# A nanobody against a carrier domain, side chain by side chain

Let's begin with a phenylalanine. It sits in a loop of our target, a carrier domain-containing protein, and it is the only aromatic residue of the site. The rest is mainly a partly hydrophobic helix and a loop rich in acidic residues.

Here is the target: MTDTDSTLRDILKDVLGLSAERVAAFDASTGLFGDLPELDSMAVAGLLTEIEDRLDIVIEDDEVDGELLETYGNLLAFLDSKVAA

And here is our starting nanobody: QVQLVETGGGLVQPGGSLRLSCAASGFPFSRRAMGWARQVPGKGLEWVSYIDRKGRTGYQSSVKGRFTISRDNAKSTVYLQMNSLKPEDTAVYYCARFFLVPLGPGILVLIAYWGQGTQVTVSS

A model of the two together, with the target as the first chain:
């Protein structure tokens, strides 16, 4: 598990109030926005803000869309690319 | 620390005008979508207007044509010019960082964080 992957799981746990077991079960196909009832509009804003803070990255306005928020894998791949840059 | 400080609120007669200002600091302002939200008594926080980093704007239908949002990146400041004010515009107005998420045919407007607010009261 990469540092980014581990950090994202911690962020999801903290922001959404999920158990460690539930977050540990997430994989690339796990649905996020629209599939997790805990991840409503307010929670998405909090999630993105916490990601910027904890990963020390800038998420540009035109980088966030519904596809990015659709699955754990899409979000993780995006964050991996931001951290590597 | 992120700070958003709103000024320019007050008491105004119906039909009057106010200009709100928001001084931002502690984040890369020029790279963020910014905007204004308001809390009308008895309602939750609702977005009013946004402006993205390229200067493209959006407005709620109830204020379109009356309110104009602008930004000055050199001063890290967002403005809201409010004309033809109505009693229903009475609210606490908050400057906010927004996320603007394209979602299907529409856009999801997310209010990420906001300042302490400034009161606007439209009353005879």

Every structure and outcome that follows is predicted, and nothing rests on a binding measurement. Numbering runs sequentially along each chain, with no antibody scheme.

At the start, the binder's CDR1 and CDR2 bring arginines to the target's E52, E60 and D62. CDR3 lies against the target's helix from S41 to E52, and also reaches its F33 and the stretch from V64 to G66. Every edit is made in the binder, and each mutant is built on the running best and compared with it.

## The helix face and its surroundings

We start in CDR3 with F99W, where the phenylalanine rests against the target's L48. The modelled interface improves, and this mutant becomes the running best. The tryptophan keeps that contact, adds the target's A45, E52, I59 and V64, and hydrogen bonds to its T49. The larger ring probably spans the gap between helix and acidic loop, and it offers an NH that phenylalanine lacks.

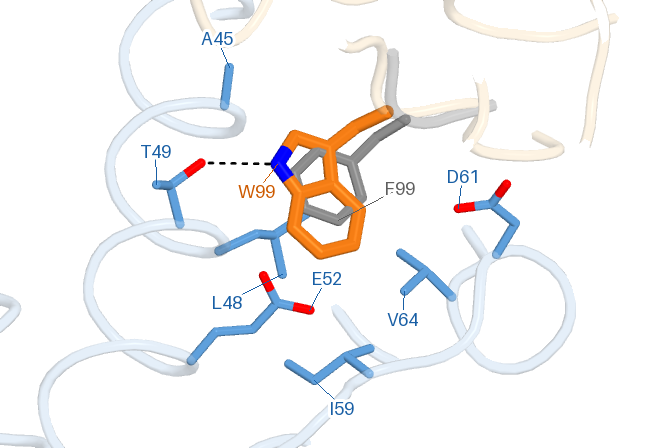
F99W, with the old side chain in gray, the new one in orange, and target residues including L48, T49 and V64 in blue. Only one of the repeated predictions is pictured each time, with dashes for its possible hydrogen bonds; the discussion ignores those that don't recur across predictions.

Further along CDR3, L108G/L110I changes a leucine that touches the target's F33 and another that covers its S41, V44 and A45. The modelled interface deteriorates sharply, so both leucines stay. No reliable binding arrangement is predicted. Glycine removes a hydrophobic side chain and isoleucine moves a branch point, and either could be responsible.

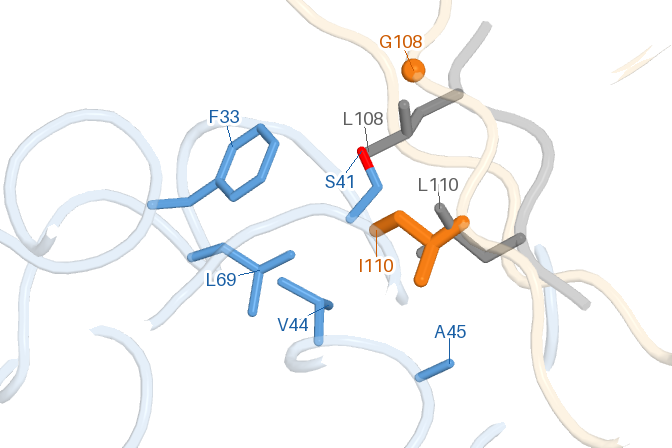
L108G/L110I beside the target's F33, S41, V44, A45 and L69.

Now take A33H/W99L. The binder's A33, in CDR1, makes a backbone hydrogen bond to the target's D61, while W99 bridges helix and loop. The result is a large deterioration of the modelled interface, and we keep neither edit. The nanobody can no longer be placed with confidence. Histidine may crowd the loop, or leucine may underfill the tryptophan's space.

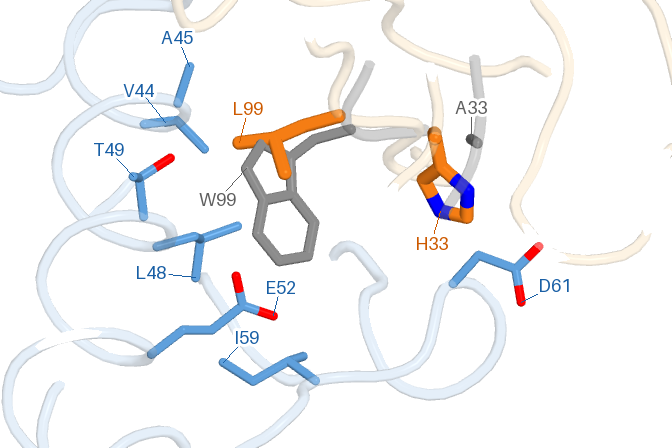
A33H/W99L with target residues including L48, T49, I59 and D61.

At the base of CDR3, R97N replaces an arginine that forms a salt bridge with the target's E52. Here the modelled interface deteriorates, and the arginine is retained. The mutant's placement is uncertain, but a short, neutral amide would be expected to give up both reach and charge pairing.

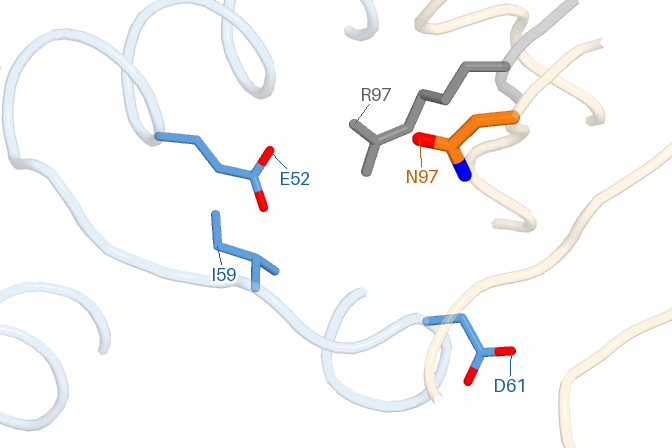
R97N near the target's E52, I59 and D61.

What about L103K? This CDR3 leucine lies against the target's F33. With lysine, the modelled interface deteriorates badly, leaving the running best unchanged. We have no dependable complex to inspect, though a charged side chain is plausibly a poor substitute in a hydrophobic contact.

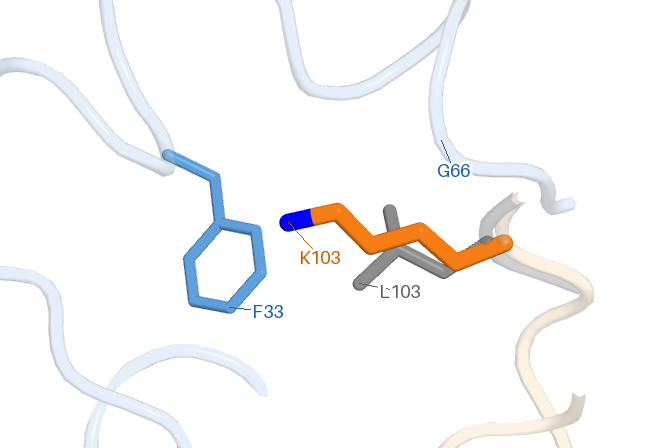
L103K alongside the target's F33 and G66.

In R32Y/I111V, the CDR1 arginine pairs with the target's E52, and the CDR3 isoleucine only grazes its A45. The modelled interface deteriorates, and the pair is dropped. Tyrosine settles against the target's V58, while valine still grazes A45. Elsewhere, the binder's A33 and R53 gain contacts with the target's D61, and R97 bonds to the backbone of target I59, but W99 loses its hydrogen bond to target T49. Losing that bond and the salt bridge may outweigh the gains, although we cannot separate the edits.

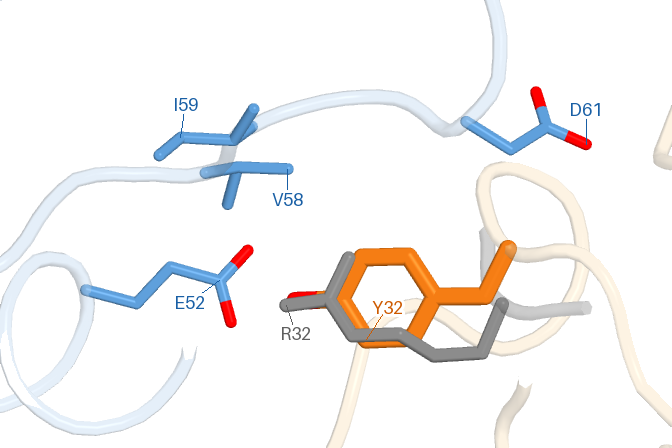
R32Y with the target's E52, V58, I59 and D61.

R97K keeps a positive charge where arginine pairs with the target's E52. We see the modelled interface deteriorate, so R97 stays. Lysine makes no lasting contact with the target. Charge alone seems insufficient, and the bridge probably needs arginine's longer reach and broad guanidinium group.

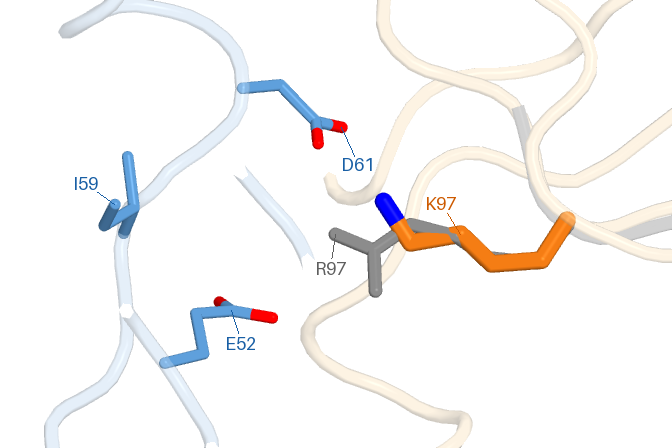
R97K and the target residues E52, I59 and D61.

L108I exchanges a leucine on the target's F33 for its isomer. The modelled interface deteriorates steeply, and we keep the leucine. No convincing complex emerges. Since size and hydrophobicity hardly change, shape is the likely issue: branching next to the backbone may disturb the loop or its fit against the ring.

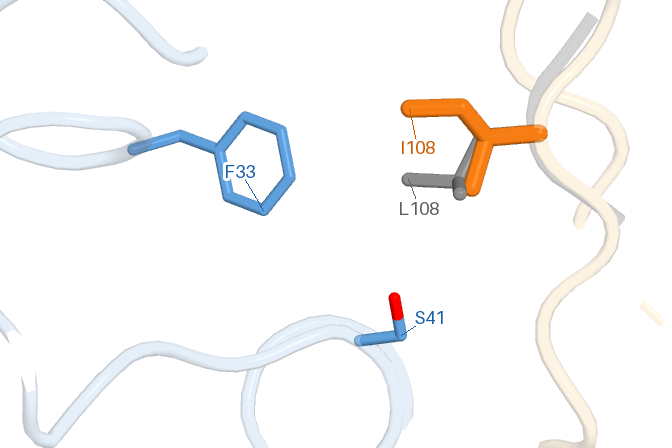
L108I next to the target's F33 and S41.

## The acidic loop

Consider D52T/P102R. The binder's D52, in CDR2, just brushes the target's D61. P102, in CDR3, rests on the target's D65 and shares a backbone hydrogen bond with its G66. The modelled interface improves, and both edits enter the running best.

Threonine still only brushes D61. Arginine keeps the proline's contacts, forms a salt bridge with target D65, lies against target D62 and bonds to its backbone, and adds a backbone-to-backbone bond with target V64. That last bond suits a residue with the backbone NH that proline lacks. The binder's R53 also pairs with target D61 and V101 reaches target L69, while Y113 leaves target T49. The contacts point toward the arginine, but removing a negative charge near an acidic loop could help too.

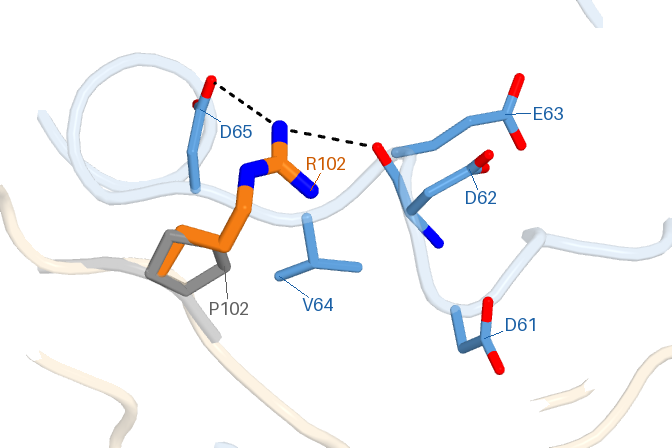
P102R against the target's loop from D61 to D65.

Next door in CDR2 comes R53S. This arginine lies against the target's E60 and D61, forms salt bridges with both and with D62, and makes a backbone hydrogen bond to D61. The modelled interface improves greatly, giving us a new running best. Serine keeps the backbone bond and adds its own hydrogen bond to D61. The binder's Y113 returns to target T49, and R102 stops packing against target D62.

The contacts alone do not explain so large a gain. Perhaps exposed salt bridges repay little of the cost of immobilizing an arginine, whereas a small hydroxyl fits close to the loop.

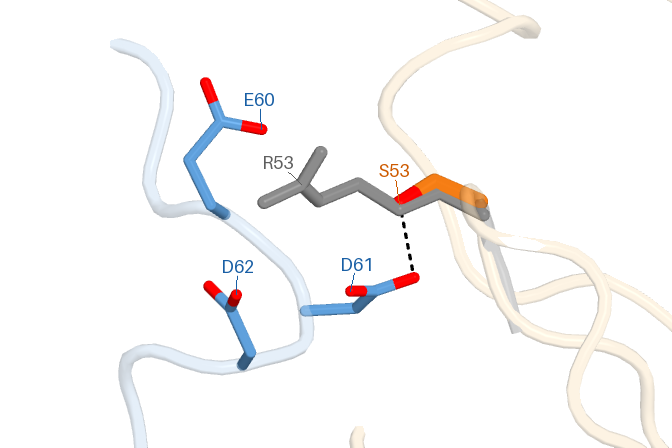
R53S facing the target's E60, D61 and D62.

## CDR3 between helix and loop

W99V/R102K alters both the tryptophan spanning helix and loop and the arginine paired with the target's D65. A severe deterioration of the modelled interface follows, and neither edit is carried forward. Valine reaches only target A45. Lysine stays on the loop but lacks the D65 salt bridge and the backbone bond to target V64.

The binder's R97 trades target E52 for a hydrogen bond to T49, V101 loses target V64, and Y113 loses target T49, although A33 gains a backbone bond to target D61. The losses suggest that CDR3 sits differently, and either edit could contribute.

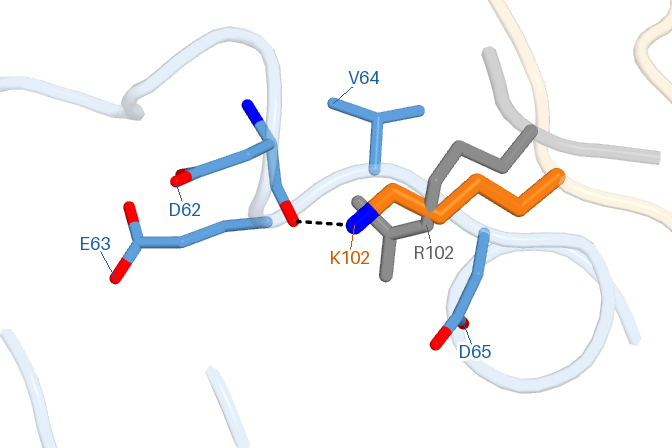
R102K with the target's D62, E63, V64 and D65.

R97Q puts glutamine in place of the arginine bridging to the target's E52. The modelled interface deteriorates, so the running best stands. Glutamine finds no stable partner, though the binder's R32 gains a hydrogen bond to the backbone of target I59, and A33 a backbone bond to target D61. With asparagine, lysine and glutamine all falling short, this position appears to need arginine's charge and geometry together.

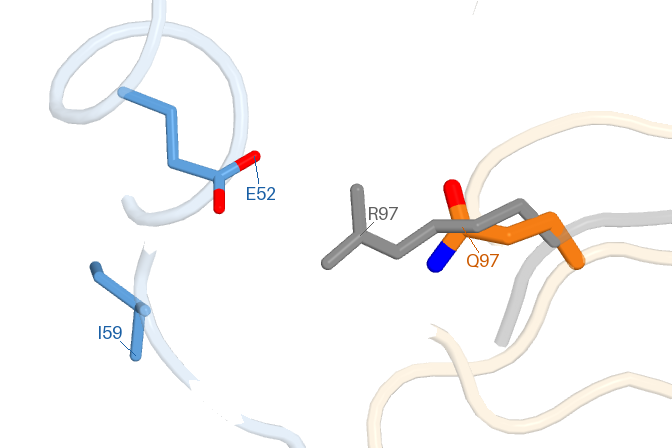
R97Q near the target's E52 and I59.

L100G removes a side chain that only skims the target's D61 and V64. The modelled interface deteriorates drastically, and the leucine stays. The prediction yields no trustworthy placement, which such light contacts do not explain. Leucine may support the shape of CDR3, or glycine may make the loop too flexible.

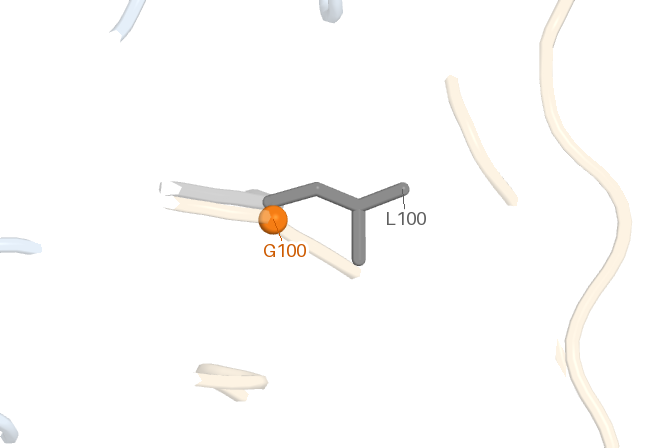
L100G, with no target residue close enough to be drawn.

W99F/R102P restores the starting residues where tryptophan covers the target's helix and arginine holds its acidic loop. The modelled interface deteriorates heavily, so W99 and R102 remain. Phenylalanine touches only target L48, and proline keeps just the packing on target D65 and the backbone bond to G66. The CDR2 edits apparently cannot make up for the lost CDR3 contacts.

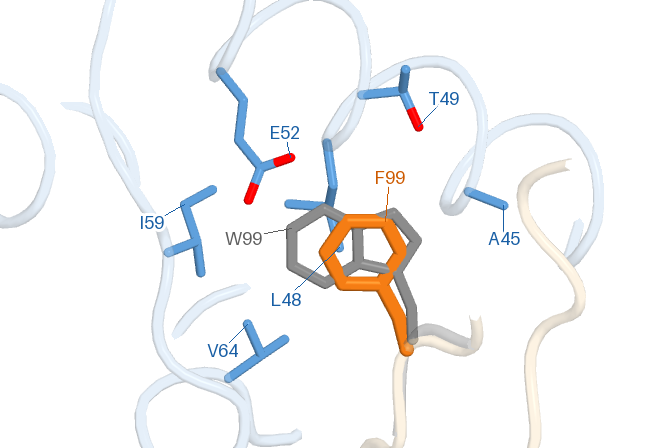
W99F among the target's A45, L48, T49, E52, I59 and V64.

With A112L, we enlarge a CDR3 alanine that lightly touches the target's A45 and T49. The modelled interface deteriorates by a wide margin, and alanine is kept. Leucine does pack against both residues, so added contact is no guarantee of a gain. Its bulk may prevent the rest of CDR3 from seating well on the helix.

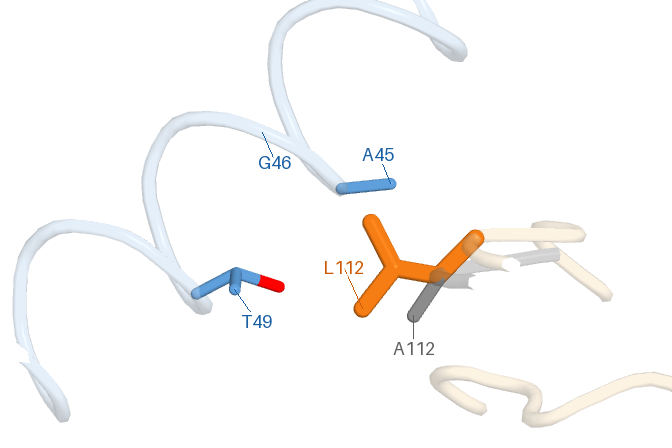
A112L beside the target's A45, G46 and T49.

W99I changes only the tryptophan, which contacts the target's A45, L48, E52, I59 and V64 and hydrogen bonds to its T49. The modelled interface deteriorates greatly, and the edit is set aside. Isoleucine retains A45 and L48 but loses the rest, while the binder's A33 gains a backbone bond to target D61. As with the other smaller residues tried here, hydrophobicity seems insufficient without the indole's breadth and hydrogen bond.

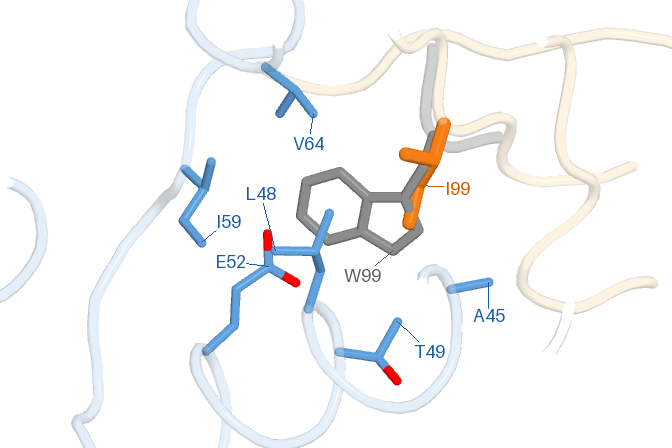
W99I with the target's A45, L48, T49, E52, I59 and V64.

## The interface as a whole

The best design overall carries D52T/R53S/F99W/P102R. Its modelled interface is greatly improved over the start and is predicted with confidence.

Here is its sequence: QVQLVETGGGLVQPGGSLRLSCAASGFPFSRRAMGWARQVPGKGLEWVSYITSKGRTGYQSSVKGRFTISRDNAKSTVYLQMNSLKPEDTAVYYCARFWLVRLGPGILVLIAYWGQGTQVTVSS

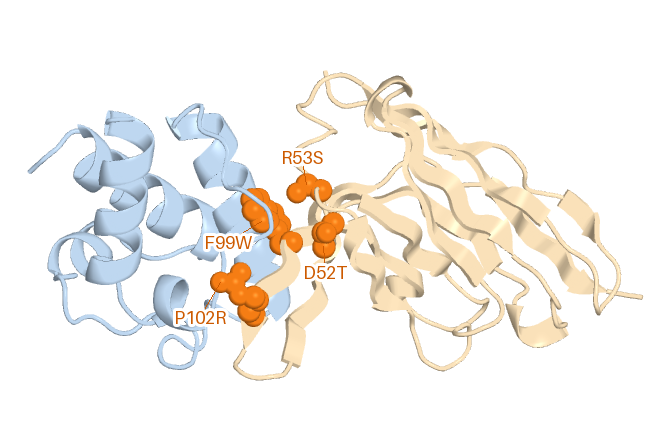
The whole final complex, with the target in pale blue, the binder in pale orange, and side chains that differ from the start as orange spheres.

So what does this target want? At the center, the predictions favor tryptophan at binder position 99, joining the target's helix to its acidic loop. They favor arginine at 97 to meet the target's E52, which the binder's R32 also engages. Against the target's F33, they favor leucines at 103 and 108, with the binder's L110 on the nearby helix.

Along the acidic loop, the predictions favor a small serine at binder position 53, bonding to the target's D61. They also favor arginine at 102, holding the target's backbone and D65, and threonine at 52, although those edits earn their gain only as a pair.

What the predictions discourage is shrinking binder position 99, putting glycine at 100, adding bulk at 112, or treating lysine at 97 and isoleucine at 108 as harmless substitutes. Even on this acidic surface, they favor positive charge only at particular positions, and a short hydrogen-bonding side chain can be worth more than a cluster of salt bridges.